The target is a cold shock domain-containing protein from the Terrabacteria group.

Target sequence: MKGTVKFFDGTKGWGFITDESGNDVFVHYSSIQMEGSKSLNQNDVVEFEIGEDKDGRTQAVNVKVVSESSNQ

Starting binder sequence: SREGQIENIKIMIRKIIRAIPKQIRDIIYRSRRSKFNPIPGSEEEDREQIKQNIRDIPQDIDVLEYLLEYAKEYGIKPEELQ

In silico complex, binder last:
Amino acid sequence: MKGTVKFFDGTKGWGFITDESGNDVFVHYSSIQMEGSKSLNQNDVVEFEIGEDKDGRTQAVNVKVVSESSNQ
Amino acid sequence: SREGQIENIKIMIRKIIRAIPKQIRDIIYRSRRSKFNPIPGSEEEDREQIKQNIRDIPQDIDVLEYLLEYAKEYGIKPEELQ
Repeated sequence: MKGTVKFFDGTKGWGFITDESGNDVFVHYSSIQMEGSKSLNQNDVVEFEIGEDKDGRTQAVNVKVVSESSNQ
Repeated sequence: SREGQIENIKIMIRKIIRAIPKQIRDIIYRSRRSKFNPIPGSEEEDREQIKQNIRDIPQDIDVLEYLLEYAKEYGIKPEELQ
């Protein structure tokens, strides 16, 4: 599914993606499929899947940047 | 939608609030099992899971703090987060 990065804090290693329905989805840096320092930029367009941890908490998994934003 | 976002924020906060005590109980359980009723072959897994919980709790607290500030911006009051 597609979404837009709401924000990502590279120091803390987490952020939120807004999905196509307007819901915010948590993302951890370990779920980003990228070489090197895994990071996202605000307004990046990403493709991702919905996963859940053992407590039923929804999070983004297999996150890939589809279109980079120039909004920096 | 705004109403959908409000409900989503509440759900995320509630799940984190419920998850942190479970993580703490797991640390206590695995620590006691390792000392008093060791299961052969489980010691390394217990140590790794304890380390993971110790790393996860501060992160969950940081996320919770963010979500609580976000909830205030939407006018969500603490009593709505039970």

All structures and binding effects described here are predicted by computation, and none has been measured.

What does D62V do in the binder's second helix? Predicted binding is greatly reduced, so the starting design remains the incumbent, the best design so far. Asp62 only grazes the target's Lys12 and Trp14, yet the mutant has no reliable bound structure. Such light contacts explain little, though valine may suit the helix poorly, and it removes a negative charge near a lysine.

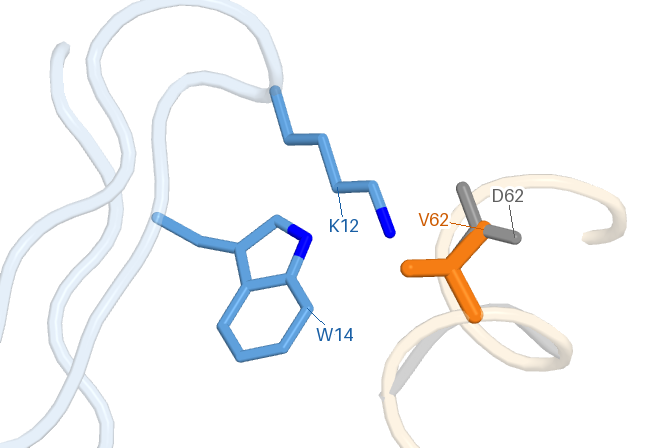
D62V laid onto the earlier pose, with the old side chain gray, the new one orange, and target Lys12 and Trp14 blue. Throughout, dashed lines are the polar contacts of just the one model drawn; the text counts only contacts that most of the models share.

How does V63N fare next door? It sharply reduces predicted binding and is dropped. Val63 rests against the target's Trp14 and Phe26, whereas the mutant cannot be placed with confidence. A polar amide probably gains too little from these aromatic rings to repay the loss of its surrounding water.

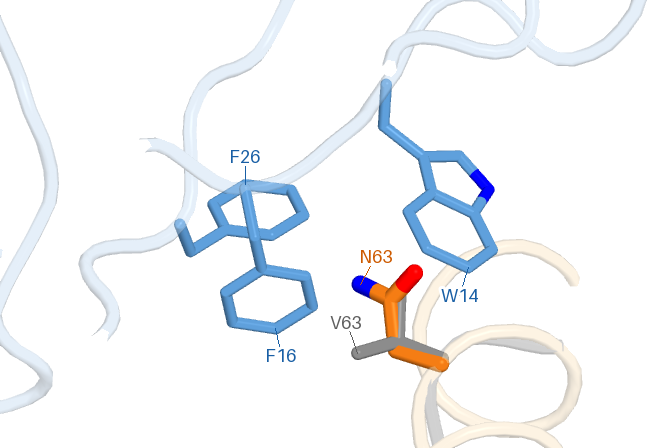
V63N overlaid on the earlier pose, with target Trp14, Phe16 and Phe26.

What comes of K22R+V63I? Predicted binding is greatly improved, and this mutant becomes the incumbent. In the first helix, Arg22 keeps the salt bridge that lysine made with target Asp55. Ile63, like valine, lies against target Trp14 and Phe26, while binder Gln59 loses its hydrogen bond to target His28. Isoleucine's extra carbon may fill space better, or arginine may engage the aspartate better, but neither substitution can take the credit alone.

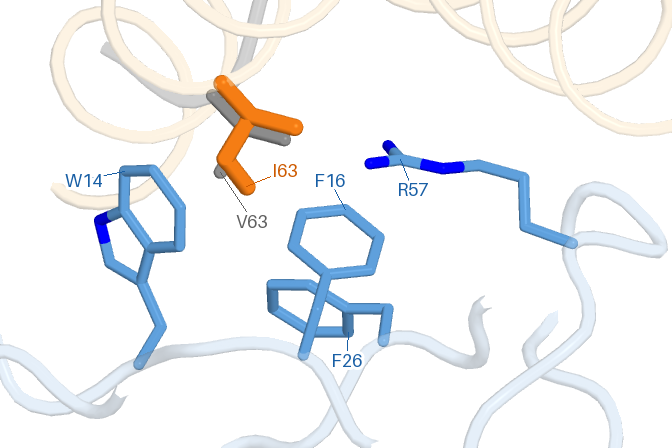
V63I with target Trp14, Phe16, Phe26 and Arg57.

Where does I16L+Y66R lead? To much reduced predicted binding, which leaves the incumbent in place. Ile16, in the first helix, touches target Arg57, and Tyr66, in the second, nestles against target Phe7, Trp14 and Phe16. The mutant finds no dependable placement. Trading a ring for a charge in that aromatic cluster is a plausible cause, though the leucine may contribute.

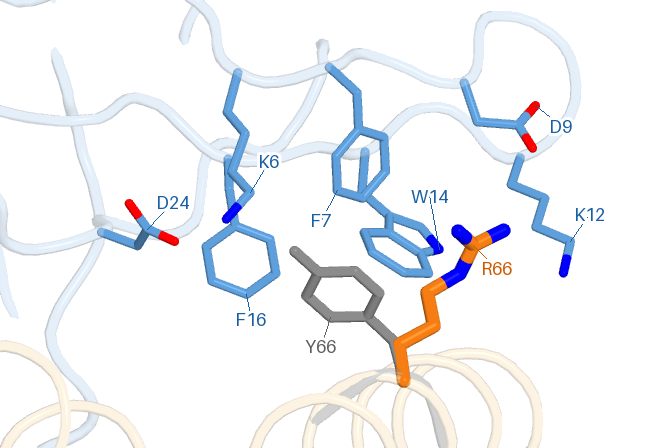
Y66R on the earlier pose, with target Lys6, Phe7, Trp14 and Phe16 among its neighbours.

What about Y70L, further along the second helix? Predicted binding is improved, and the substitution is carried forward. Tyr70 hydrogen-bonds to the target's Lys6 and Asp24 and leans on Lys6, while leucine scarcely reaches either. Binder Tyr66, however, gains a hydrogen bond to Lys6. Removing one tyrosine may free the lysine to pair with the other, so a lost hydrogen bond need not be a net cost.

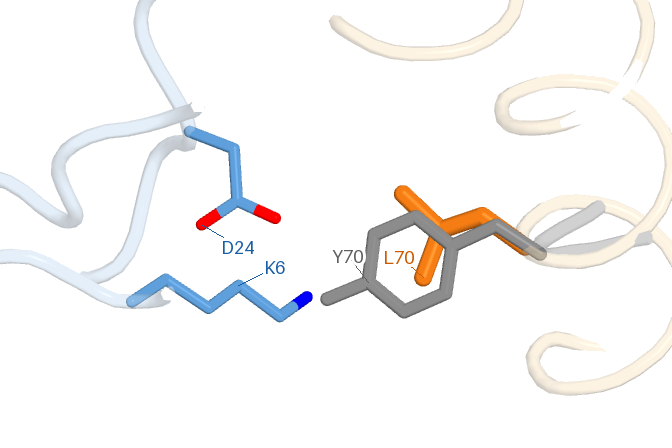
Y70L beside target Lys6 and Asp24.

How does the new incumbent respond to M12I+I63A? Its predicted binding is strongly reduced, and the pair is discarded. Met12, in the first helix, covers target Phe16, and Ile63 covers target Trp14 and Phe26; the mutant yields no trustworthy complex. Alanine probably leaves a gap, and branched isoleucine may not follow methionine's flexible path, but the two effects cannot be separated.

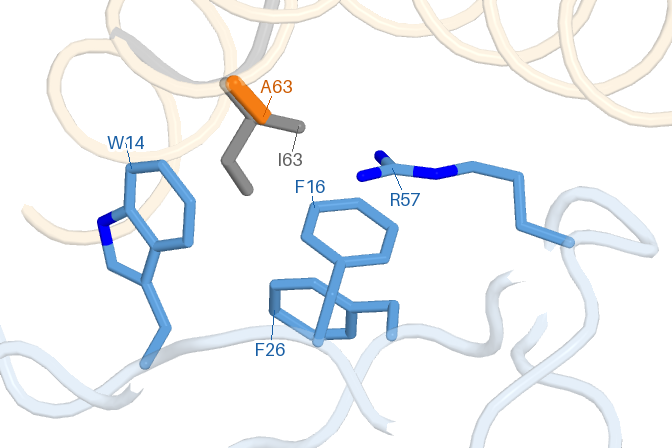
I63A superimposed on the earlier pose, with target Trp14, Phe16, Phe26 and Arg57.

What is the effect of Q5Y+Q59L? Predicted binding is greatly reduced, so neither is kept. Gln5, in the first helix, contacts and hydrogen-bonds to target Asn23 and Asp24, partly through backbone atoms. Tyr5 instead bonds to target Lys6 and Asp24 and rests on the latter. In the second helix, Leu59 touches target Trp14 as glutamine did. Binder Ser1 and Asn8 lose their bonds to the backbone of target Ser21 and Asp24, respectively, suggesting that the pair loosens the hold on this stretch.

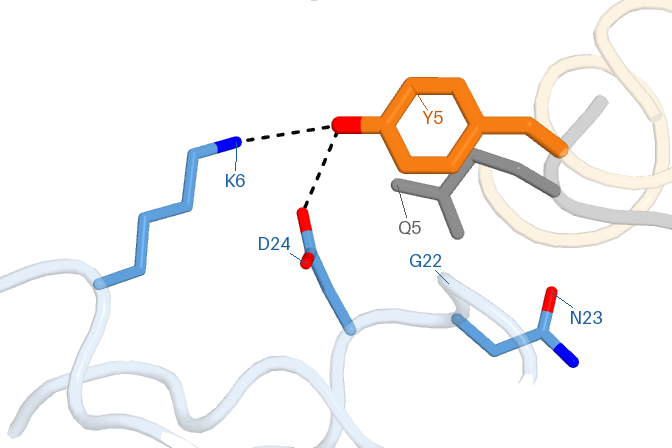
Q5Y with target Lys6, Gly22, Asn23 and Asp24.

And I63M by itself? The incumbent stays, as predicted binding is markedly reduced. Methionine keeps isoleucine's contacts with target Trp14 and Phe26 and adds Phe16, but binder Ile16 and Ala19 lose touch with target Arg57 and Asp55, respectively. The longer side chain may shift the binder, gaining one contact at the expense of the first helix.

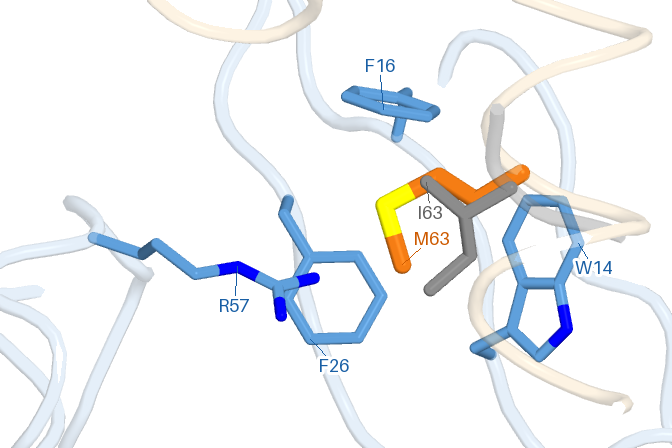
I63M with target Trp14, Phe16, Phe26 and Arg57.

What happens with D62E+I63T? Predicted binding is reduced by a wide margin, and both are set aside. In the incumbent, Asp62 forms a salt bridge with target Lys12 and Ile63 meets target Trp14 and Phe26; the mutant's position is uncertain. Threonine brings a hydroxyl to a nonpolar patch, and glutamate holds its charge further out, so either could be responsible.

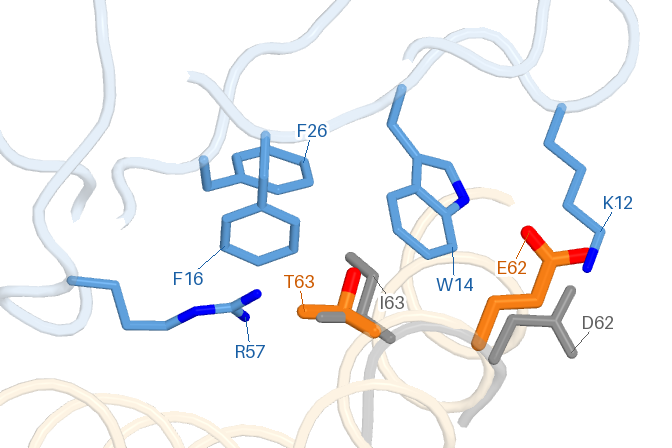
D62E+I63T laid over the earlier pose, with target Lys12, Trp14, Phe16, Phe26 and Arg57.

How does G4Q+Y66R compare? This mutant is rejected, with heavily reduced predicted binding. Gly4, early in the first helix, only brushes target Asn23, whereas Tyr66 bonds to target Lys6 and sits against Phe7, Trp14 and Phe16. No convincing complex emerges after the change. Both mutants carrying Arg66 fare badly, which casts suspicion on it, although neither tests it alone.

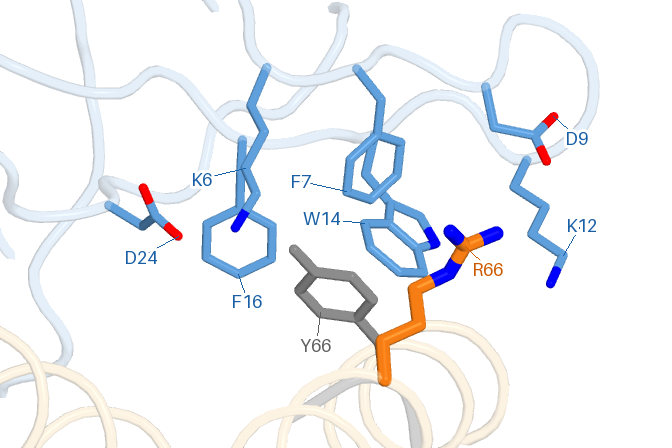
Y66R overlaid on the earlier pose, near target residues including Lys6, Phe7, Trp14 and Phe16.

What if the ring is exchanged for another, in Y66W? Predicted binding is again greatly reduced, and tyrosine stays. Its hydrogen bond to target Lys6 and its fit against the aromatic cluster give way to an unsettled binding mode. Being aromatic is apparently not enough: tryptophan is bulkier and lacks the hydroxyl.

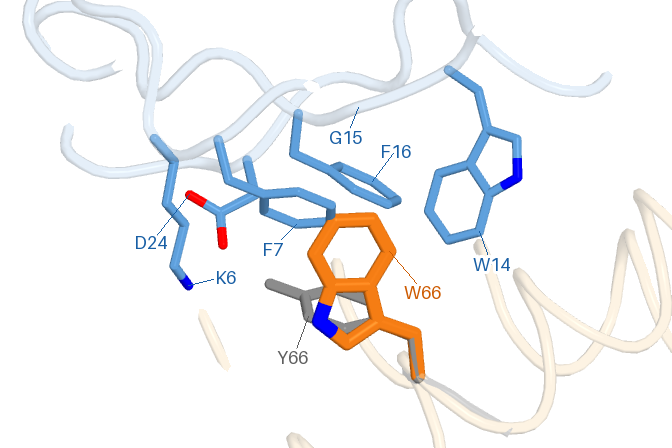
Y66W on the earlier pose, with target residues including Lys6, Phe7, Trp14 and Phe16.

What follows from trimming two side chains in I16V+I63V? Predicted binding is essentially unchanged, and the incumbent is retained. Val16 only skims target Arg57, which isoleucine pressed against, while Val63 still meets target Trp14 and Phe26. Valine thus seems adequate at position 63. This hints that Arg22 mattered in the earlier gain, though the change at position 16 clouds the comparison.

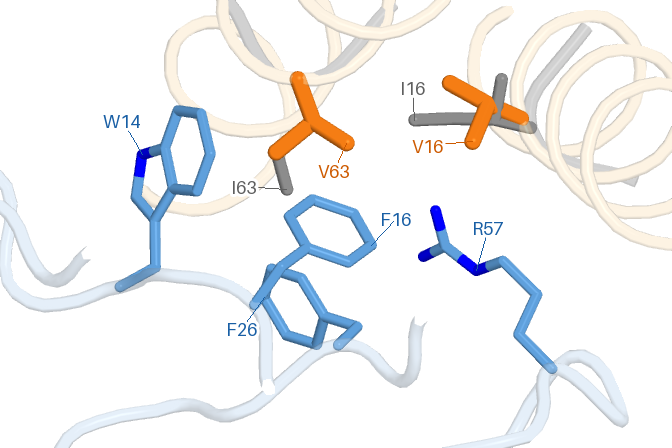
I16V+I63V with target Trp14, Phe16, Phe26 and Arg57.

What does I28N do, late in the first helix? It leaves predicted binding about the same and is not adopted. Neither isoleucine nor asparagine makes a lasting contact with the target here, which probably explains why the switch in polarity is tolerated.

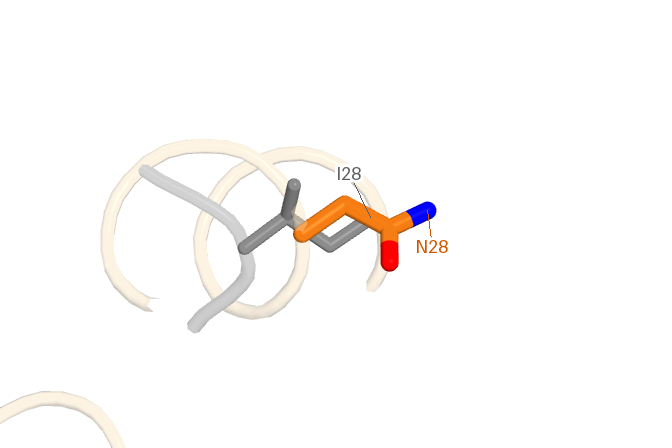
I28N, with no target residue close enough to draw.

How does adding a charge with L70E turn out? Predicted binding is practically unchanged, so leucine remains. Where Leu70 hardly touches target Lys6 and Asp24, glutamate forms a salt bridge with the lysine but also approaches the negative aspartate. Attraction and repulsion may roughly cancel.

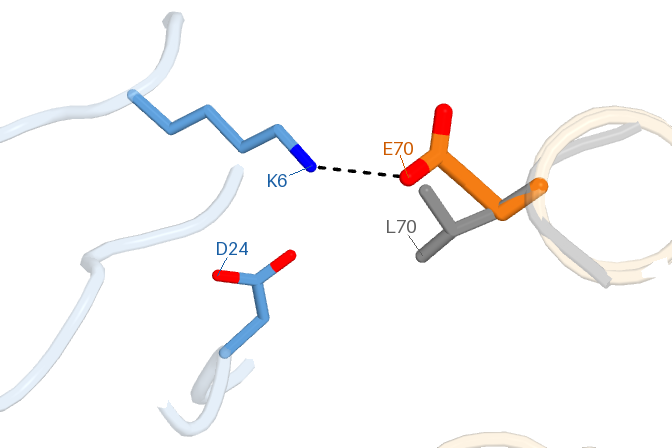
L70E beside target Lys6 and Asp24.

What about N8R+Q59N? Predicted binding is substantially reduced, and the incumbent stands. Asn8, in the first helix, touches target Asn23 and bonds to the backbone of Asp24; arginine touches and bonds to Asn23 but gives up that backbone bond. Asn59 only grazes target Lys12 and Trp14, whereas Gln59 lay against Trp14. Binder Ser1 and Gln5 also lose backbone hydrogen bonds with target Ser21 and Asn23, and binder Ala19 leaves target Asp55. The disturbed backbone bonding may explain the loss, whichever substitution causes it.

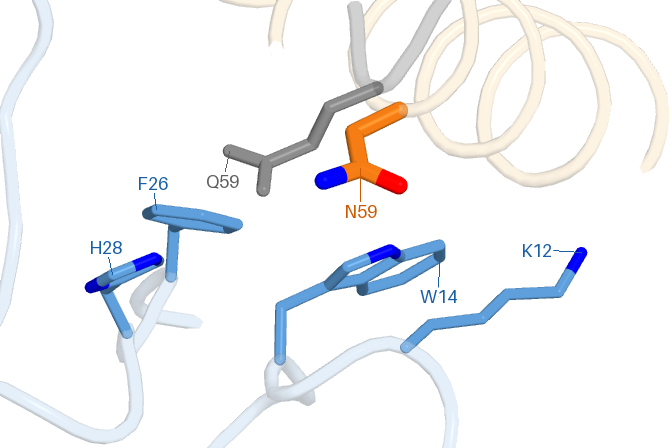
Q59N with target Lys12, Trp14, Phe26 and His28.

What does an aromatic ring do at position 63, in I63Y? It severely reduces predicted binding and is not kept. Isoleucine fits against target Trp14 and Phe26, but the tyrosine mutant cannot be reliably positioned. The ring is probably too large for the space.

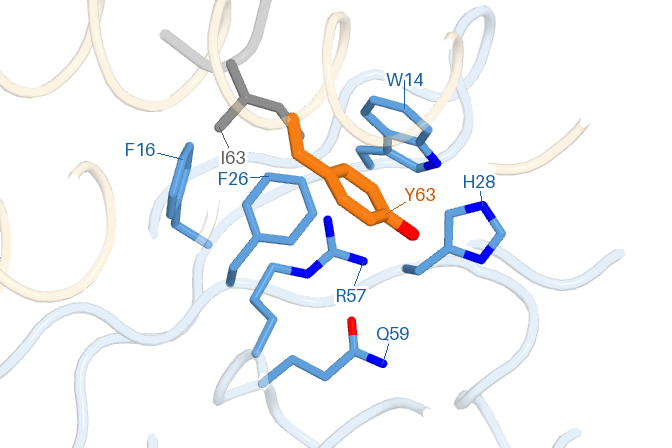
I63Y laid onto the earlier pose, with target residues including Trp14, Phe16, Phe26 and His28.

The best design overall carries K22R+V63I+Y70L. Its predicted binding is greatly improved over the start, and its interface is modelled with confidence.

Final binder sequence: SREGQIENIKIMIRKIIRAIPRQIRDIIYRSRRSKFNPIPGSEEEDREQIKQNIRDIPQDIDILEYLLELAKEYGIKPEELQ

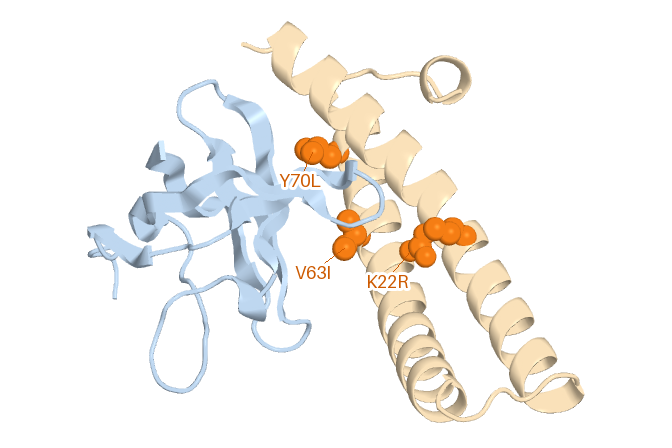
The final complex, with the target pale blue, the binder pale orange, and the side chains of K22R+V63I+Y70L as orange spheres.

The predictions favor a binder that covers the target's Phe7, Trp14, Phe16 and Phe26 with closely fitted, largely nonpolar side chains: Met12, Leu67, tyrosine at 66, and isoleucine or valine at 63. Mutants with polar, smaller, longer or aromatic residues at 63, or with arginine or tryptophan at 66, all fare much worse, though some carry a second substitution.

Around this core, the predictions favor complementary charges, with binder Arg22, Asp60 and Asp62 facing target Asp55, Arg57 and Lys12, respectively. They also favor keeping the hydrogen bonds from binder Ser1, Gln5 and Asn8 to the target's Ser21 to Asp24 stretch, and the contacts of binder Lys15 and Ala19 with its Asp55 to Arg57 stretch. At position 70, leucine or glutamate is preferred to tyrosine. Substitutions that win a local contact while loosening the first helix's hold are best avoided.